Designing a nanobody against an HxlR-type protein

The target was an HTH hxlR-type domain-containing protein from Bacteroidota, a member of a helix-turn-helix family known for binding DNA.

Target sequence: MLTREGCPKNVLAIKDALEALEGKWKLLIMLSLSTGTKRFKEISKDINGITDKMLSKELKMLEENKLIKRDVFDTFPPTVEYSITKHGKSIEKVLDALYLWGLEHRKQVMQK

Starting nanobody: EVQLVESGGGLVQAGGSLRLSCVASGINFNLIVMAWYRQPPGNERDWVATIRPWRTLYADSVKGRFTVSRDNAKNTLYLQMNSLEPEDTATYYCWDAMKEIWGQGTLVTVSS

Structure prediction before any mutation:
């Protein structure tokens, strides 16, 4: 959790990044939303094995961290949509770096 | 219950070209993060390329020769392989990172 201004806690920015993206689901949700605005069930279908309870929890945390936006429309029945924010899109460079590092890491671990 | 089925493998002369397809089947399937891997005879499965909504990444050994593309309307991932060499001989697999499923593979043999 980010500290309030005027308090020098969590000065290591990496801790802030890890808190915002921790767990195995947040990055997958961001990948799903990188292709466009989606409803809850559409996100669920994109990700293997996530429960509705877990997806709801993760979406709430991503919204609280301003990585995604939740919009409610007055339709019949009411429609809820999720989309990636400008701040959320900045994560693409982080995902690229993690992926390339992960490929090399796997090679090192499997090396004899 | 999504399935990935590769096709387009076969025997080709060195210097030739071949186009592989990977068709995703199943209800409400979206291609978001997909990859190609290959397994040379008697060796481990090696990463070839990964396509993401914003970027495609290639292994150094195939850069400039191989191109990944997709057609989301047909739920199909493609691998265009040019300037093939005997070292490219392998069983080629597609992989869906979101669903964590493999295709069955298609054999490519490059003769000298």
């Amino acid at each position: 959790m980010l500290t309030r201004e005027g308090c020098p806690k969590n000065v290591l920015a990496i801790k802030d990044a890890l808190e915002a993206l921790e767990g195995k689901w947040k990055l997958l949700i961001m990948l799903s939303l990188s292709t466009g605005t989606k409803r809850f069930k559409e996100i669920s279908k994109d990700i293997n094995g996530i429960t509705d309870k877990m997806l709801s929890k993760e979406l709430k945390m991503l919204e609280e961290n301003k990585l995604i936006k939740r919009d409610v429309f007055d339709t019949f029945p009411p429609t809820v949509e999720y989309s990636i924010t400008k701040h959320g899109k900045s994560i693409e460079k982080v995902l690229d770096a993690l992926y390339l590092w992960g490929l090399e890491h796997r090679k090192q671990v499997m090396q004899k | 219950e999504v399935q990935l089925v590769e096709s387009g493998g076969g025997l080709v002369q060195a210097g030739g070209s071949l186009r592989l397809s990977c068709v995703a089947s199943g209800i409400n399937f979206n291609l978001i993060v997909m990859a190609w891997y290959r397994q040379p005879p008697g060796n481990e499965r090696d990463w070839v390329a990964t396509i993401r909504p914003w970027r495609t990444l290639y292994a150094d050994s195939v850069k400039g020769r191989f191109t990944v593309s997709r057609d989301n309307a047909k739920n199909t991932l493609y691998l265009q392989m040019n300037s093939l060499e005997p070292e490219d001989t392998a069983t080629y697999y597609c992989w869906d990172a979101m669903k964590e499923i493999w295709g069955q593979g298609t054999l490519v043999t490059v003769s000298s």

The site lay mostly on helices, with hydrophobic target residues (L28, L31, L95, Y99, L100, L103) among charged ones (K24, K45, D46, E92, D96) and a loop carrying N48. The nanobody met it with all three CDR loops and framework residue W47. Numbering is sequential along each chain and follows no antibody scheme.

All structures and outcomes here came from computational prediction, and real binding may differ. Each variant was built on and compared with the template, the best design up to that point. Mutated positions always belong to the nanobody.

Variant 1. I to Q at position 32 (CDR1), with P to Y at position 53 (CDR2), was expected to reduce affinity sharply. I32 had rested against target L31, T35 and D46, and P53 against S34 and T35. The variant could not be placed reliably on the target, so added polarity and added bulk were only possible explanations.

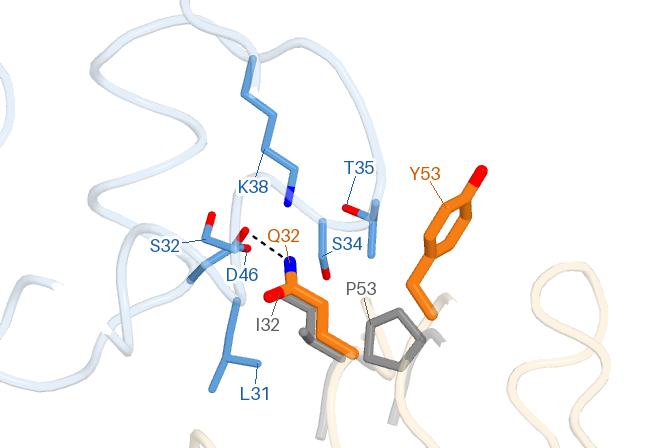
I to Q at 32 and P to Y at 53 near target L31, S34, T35 and D46, with old side chains gray, new ones orange and target residues blue. Dashes in these pictures mark polar contacts in a single prediction; a bond that most other predictions lack is treated as absent in the text.

Variant 2. N to R at position 28 and V to K at position 33, both in CDR1, brought a large expected loss of affinity. Again, no dependable binding arrangement emerged. N28 had grazed target K45 and V33 had touched L31, so arginine near a lysine, or a charge against a leucine, could have been responsible.

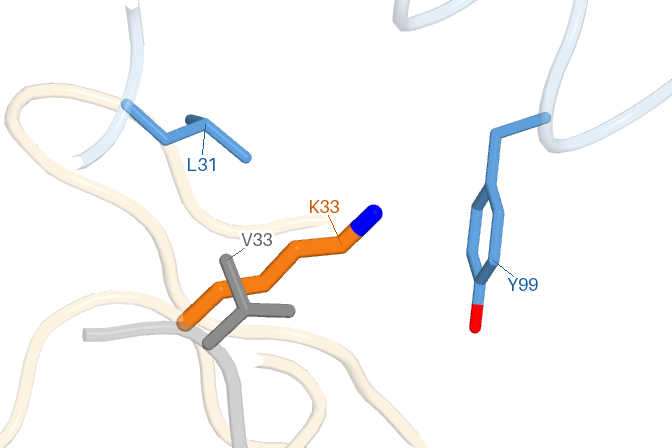
V to K at 33, beside target L31 and Y99.

Variant 3. P to L at position 53 and K to Q at position 99 (CDR3) were together expected to reduce affinity. Glutamine kept lysine's hydrogen bond to the target's K45 backbone and also reached that of D46. Leucine only brushed target S34 and T35, while neighboring W54 lost target L31 and S34, suggesting a disturbed CDR2.

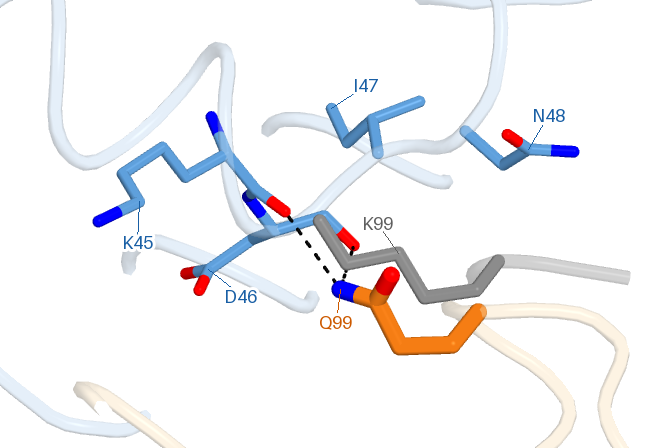
K to Q at 99, beside target K45, D46, I47 and N48.

Variant 4. N to T at position 28 left expected affinity about the same. A faint contact with target K45 disappeared, apparently at little cost, and the template stayed.

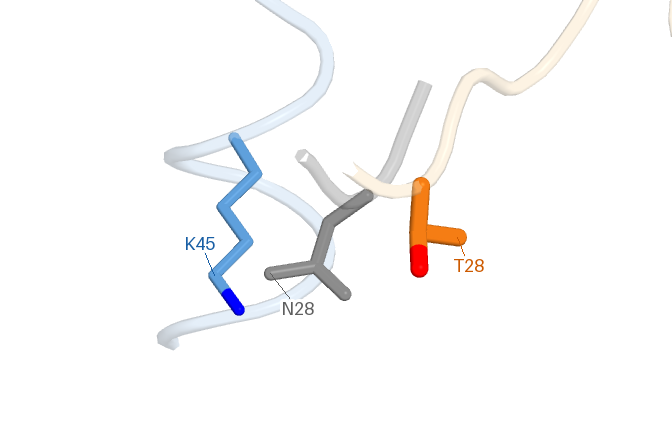
N to T at 28, beside target K45.

Variant 5. V to A at position 33 was expected to enhance affinity, and this variant became the template. Alanine still touched target L31, which the nanobody's R52 now reached too. In CDR3, K99 gained a backbone hydrogen bond to target N48, and E100 a salt bridge with target K24. The smaller side chain may have let the loops settle closer.

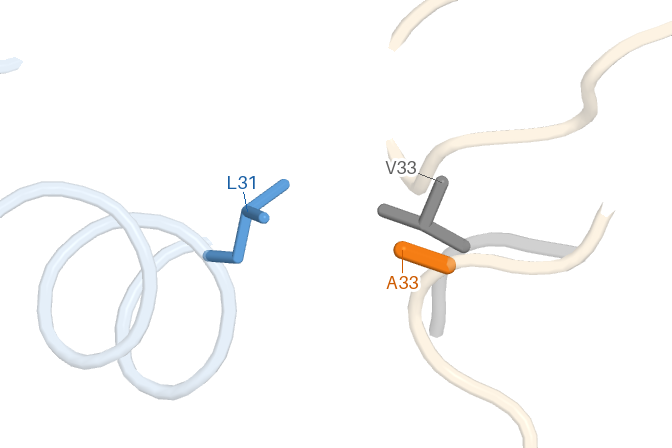
V to A at 33, beside target L31.

Variant 6. R to F at position 52 and R to G at position 55, both in CDR2, were expected to enhance affinity and were carried forward. Phenylalanine kept arginine's packing against target L31 and Y99 but gave up its salt bridge with D96, which the nanobody's L57 now touched. R55 had only skimmed D96, and glycine made no lasting contact. The new polar links to target N48 and K24 also vanished, as did W47's hydrogen bond to target Y99. An aromatic ring plausibly suited this hydrophobic patch, though neither mutation was tested alone.

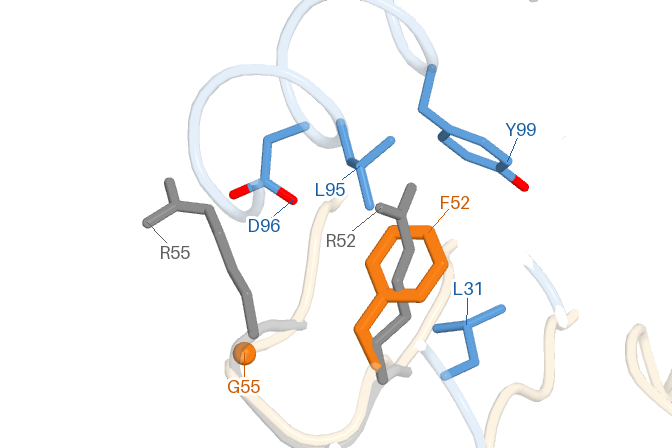
R to F at 52 and R to G at 55, near target L31, L95, D96 and Y99.

Variant 7. L to I at position 57 (CDR2), with M to A at position 98 (CDR3), was expected to reduce affinity greatly. M98 had stretched across target L28, L31, S32 and D46 and formed a backbone hydrogen bond with N48. Alanine kept only glancing contacts, while isoleucine at 57 lost target D96. Losing methionine's reach seemed the likelier cause, and the return of the salt bridge to target K24 did not compensate.

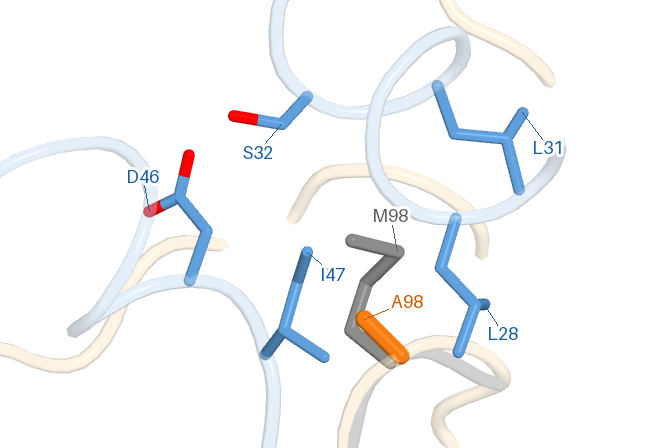
M to A at 98, beside target L28, L31, S32, D46 and I47.

Variant 8. With P to A at position 53 and L to A at position 57, expected affinity fell steeply. A53 kept target S34 but lost T35, and A57 barely reached L100, where leucine had covered D96, Y99 and L100. The nanobody's A33 also left target L31, and M98 lost its bond to target N48. Trimming CDR2 appeared to loosen the wider interface.

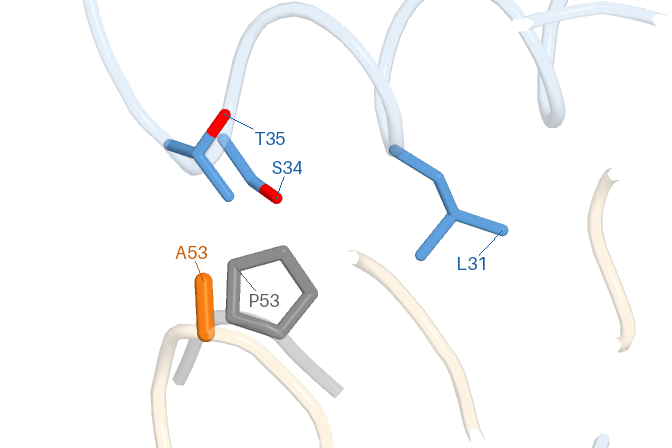
P to A at 53, beside target L31, S34 and T35.

Variant 9. I to E at position 32 was expected to reduce affinity sharply. Glutamate formed a salt bridge with target K38, but lost isoleucine's packing on L31 and S32 and put a negative charge near D46. M98's bond to target N48 broke as well. Repulsion and lost hydrophobic contact probably outweighed the new ion pair.

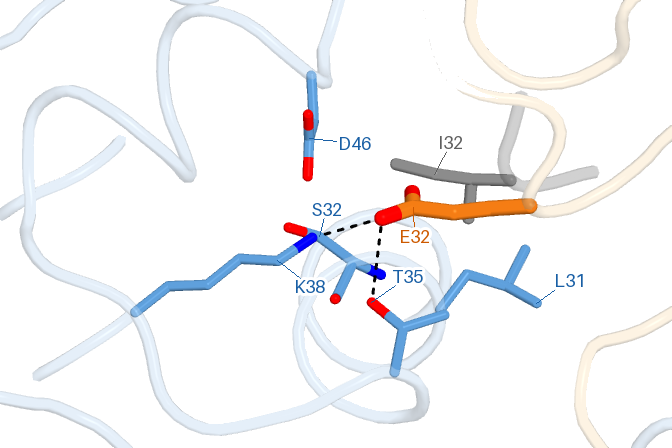
I to E at 32, beside target L31, S32, T35, K38 and D46.

Variant 10. N to S at position 28, with F to Y at position 52, gave a large expected drop in affinity. Serine added a hydrogen bond to target K45, and W47 regained its bond to target Y99. However, tyrosine at 52 lost target L31, and L57 slipped off target D96. The added hydroxyl may have fitted poorly, although its effect was not isolated.

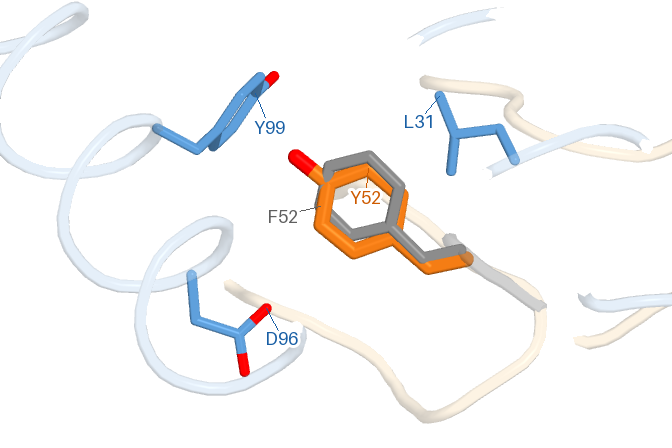
F to Y at 52, beside target L31, D96 and Y99.

Variant 11. K to Q at position 99, this time alone, left expected affinity essentially unchanged and was not kept. Its hydrogen bond moved from the target's K45 backbone to that of D46, so the charge seemed dispensable. This pointed to leucine at 53 as the problem in variant 3, albeit on an earlier template.

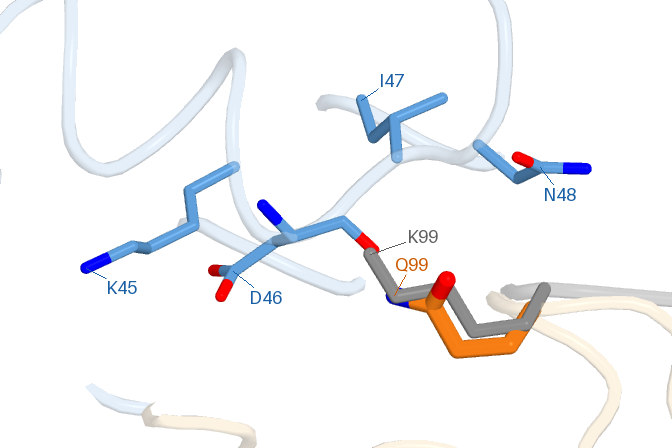
K to Q at 99, beside target K45, D46, I47 and N48.

Variant 12. F to S at position 29 (CDR1) and A to V at position 97 (CDR3) made little difference to expected affinity, so the template stayed. Neither residue at 29 engaged the target consistently, and valine, like alanine, just grazed target L28. A33 lost target L31 and M98 its bond to target N48, with no evident net penalty.

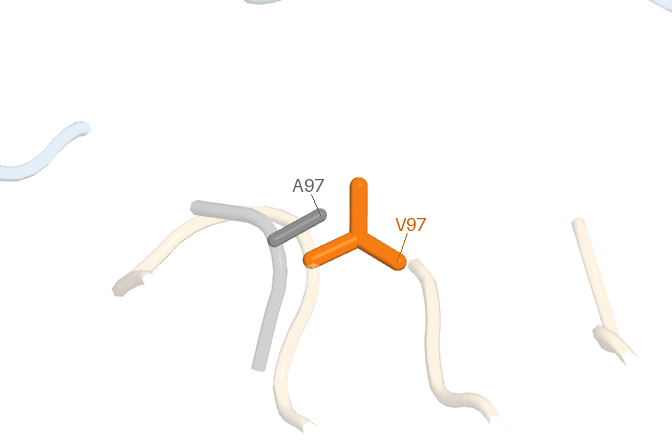
A to V at 97, with no target residue near enough to draw.

Variant 13. F to S at position 29, now with A to I at position 97, was expected to enhance affinity and gave a new template. S29 remained out of contact, while isoleucine lightly touched target L28 and Y99, and the nanobody's P53 gained target L31. Only position 97 differed from variant 12, so isoleucine made the difference between them, perhaps through its longer reach. Serine's contribution remained unknown.

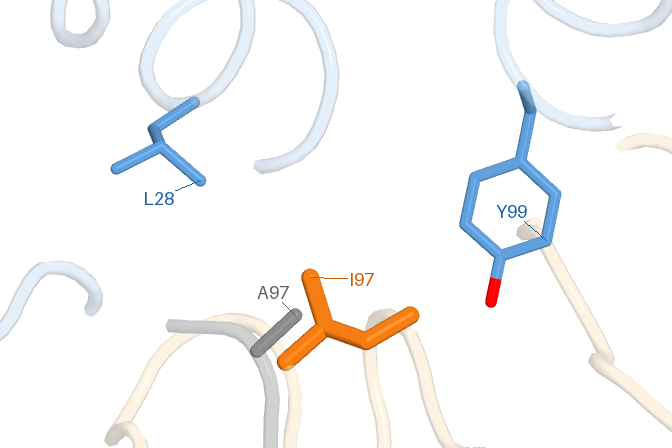
A to I at 97, beside target L28 and Y99.

Variant 14. N to Q at position 28 had no clear effect on expected affinity and was not adopted. Glutamine lay against target K45 much as asparagine had.

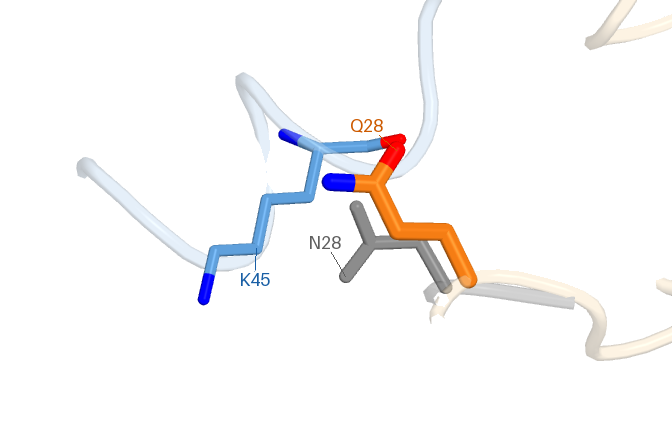
N to Q at 28, beside target K45.

Variant 15. F to Y at position 52, with E to M at position 100 (CDR3), was expected to reduce affinity. Tyrosine kept target L31 and Y99 this time, so its contacts offered no explanation. E100, which in this template again paired with target K24, gave way to a methionine resting on target W25. Either the lost salt bridge or the added hydroxyl could have mattered.

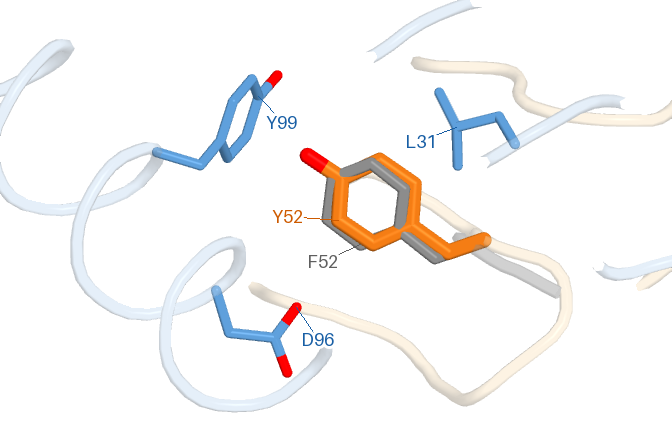
F to Y at 52, beside target L31, D96 and Y99.

Variant 16. T to G at position 50 and W to A at position 54, both in CDR2, lowered expected affinity. T50 had packed against and hydrogen-bonded to target Y99, and glycine did neither. W54 had spanned target L31, S34, E92 and L95 and bonded to D96, whereas alanine kept only E92. The nanobody's N30 also lost its hydrogen bond to target D46. New contacts from W47, F52 and I97 apparently could not make up the loss.

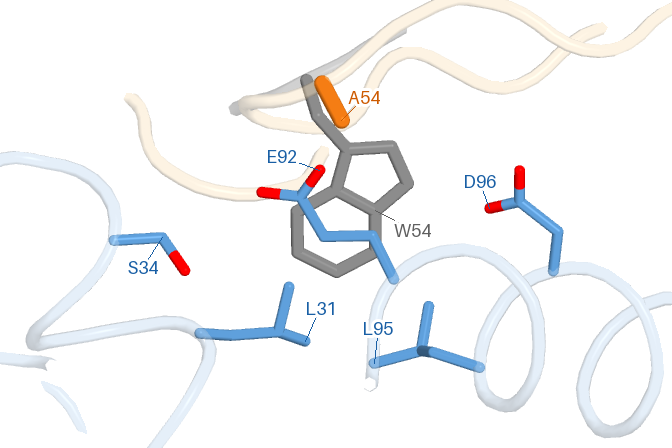
W to A at 54, beside target L31, S34, E92, L95 and D96.

Variant 17. I to L at position 32 and I to T at position 97 were expected to reduce affinity. Leucine kept target T35 and D46 but lost L31 and S32, and threonine gave up the light contacts with target L28 and Y99. Shape at 32, hydrophobic reach at 97, or both may have been responsible.

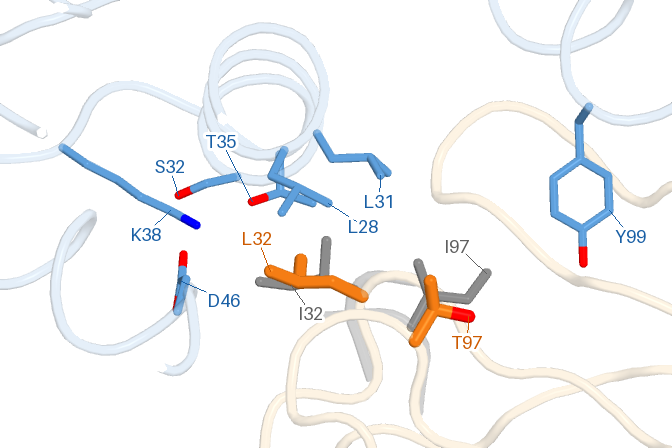
I to L at 32 and I to T at 97, near target L28, L31, S32, T35, D46 and Y99.

The best design overall was variant 13, with a confidently modelled interface and far higher expected affinity than the starting nanobody. It carried F to S at 29, V to A at 33, R to F at 52, R to G at 55 and A to I at 97.

Final nanobody: EVQLVESGGGLVQAGGSLRLSCVASGINSNLIAMAWYRQPPGNERDWVATIFPWGTLYADSVKGRFTVSRDNAKNTLYLQMNSLEPEDTATYYCWDIMKEIWGQGTLVTVSS

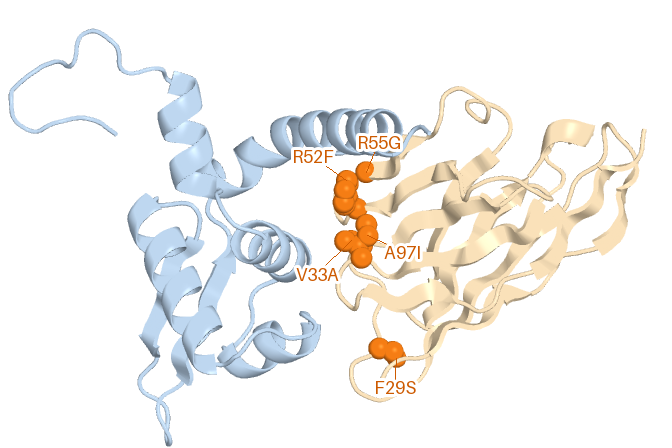
The final complex, with the target pale blue, the nanobody pale orange and side chains that differ from the start as orange spheres.

The predictions favored close, largely hydrophobic packing around the target's L31 and Y99. On the nanobody, that meant isoleucine at 32, a small alanine at 33, phenylalanine at 52, compact proline at 53, broad tryptophan at 54, leucine at 57, isoleucine at 97 and a long methionine at 98, with framework W47 covering target Y99, L100 and L103. Much of this evidence came from paired mutations.

Polar links accompanied that core: N30 to target D46, T50 to target Y99, W54 to target D96, M98's backbone to target N48, and E100 to target K24. Positions 28 and 99 tolerated some neutral polar replacements, and position 55 needed no contact. The predictions argued against a negative charge at 32 and, less directly, against lysine at 33, tyrosine at 52, replacing P53, or shrinking the large side chains at 54, 57 and 98. They did not favor gaining a salt bridge or hydrogen bond at the expense of packing on the target's L31.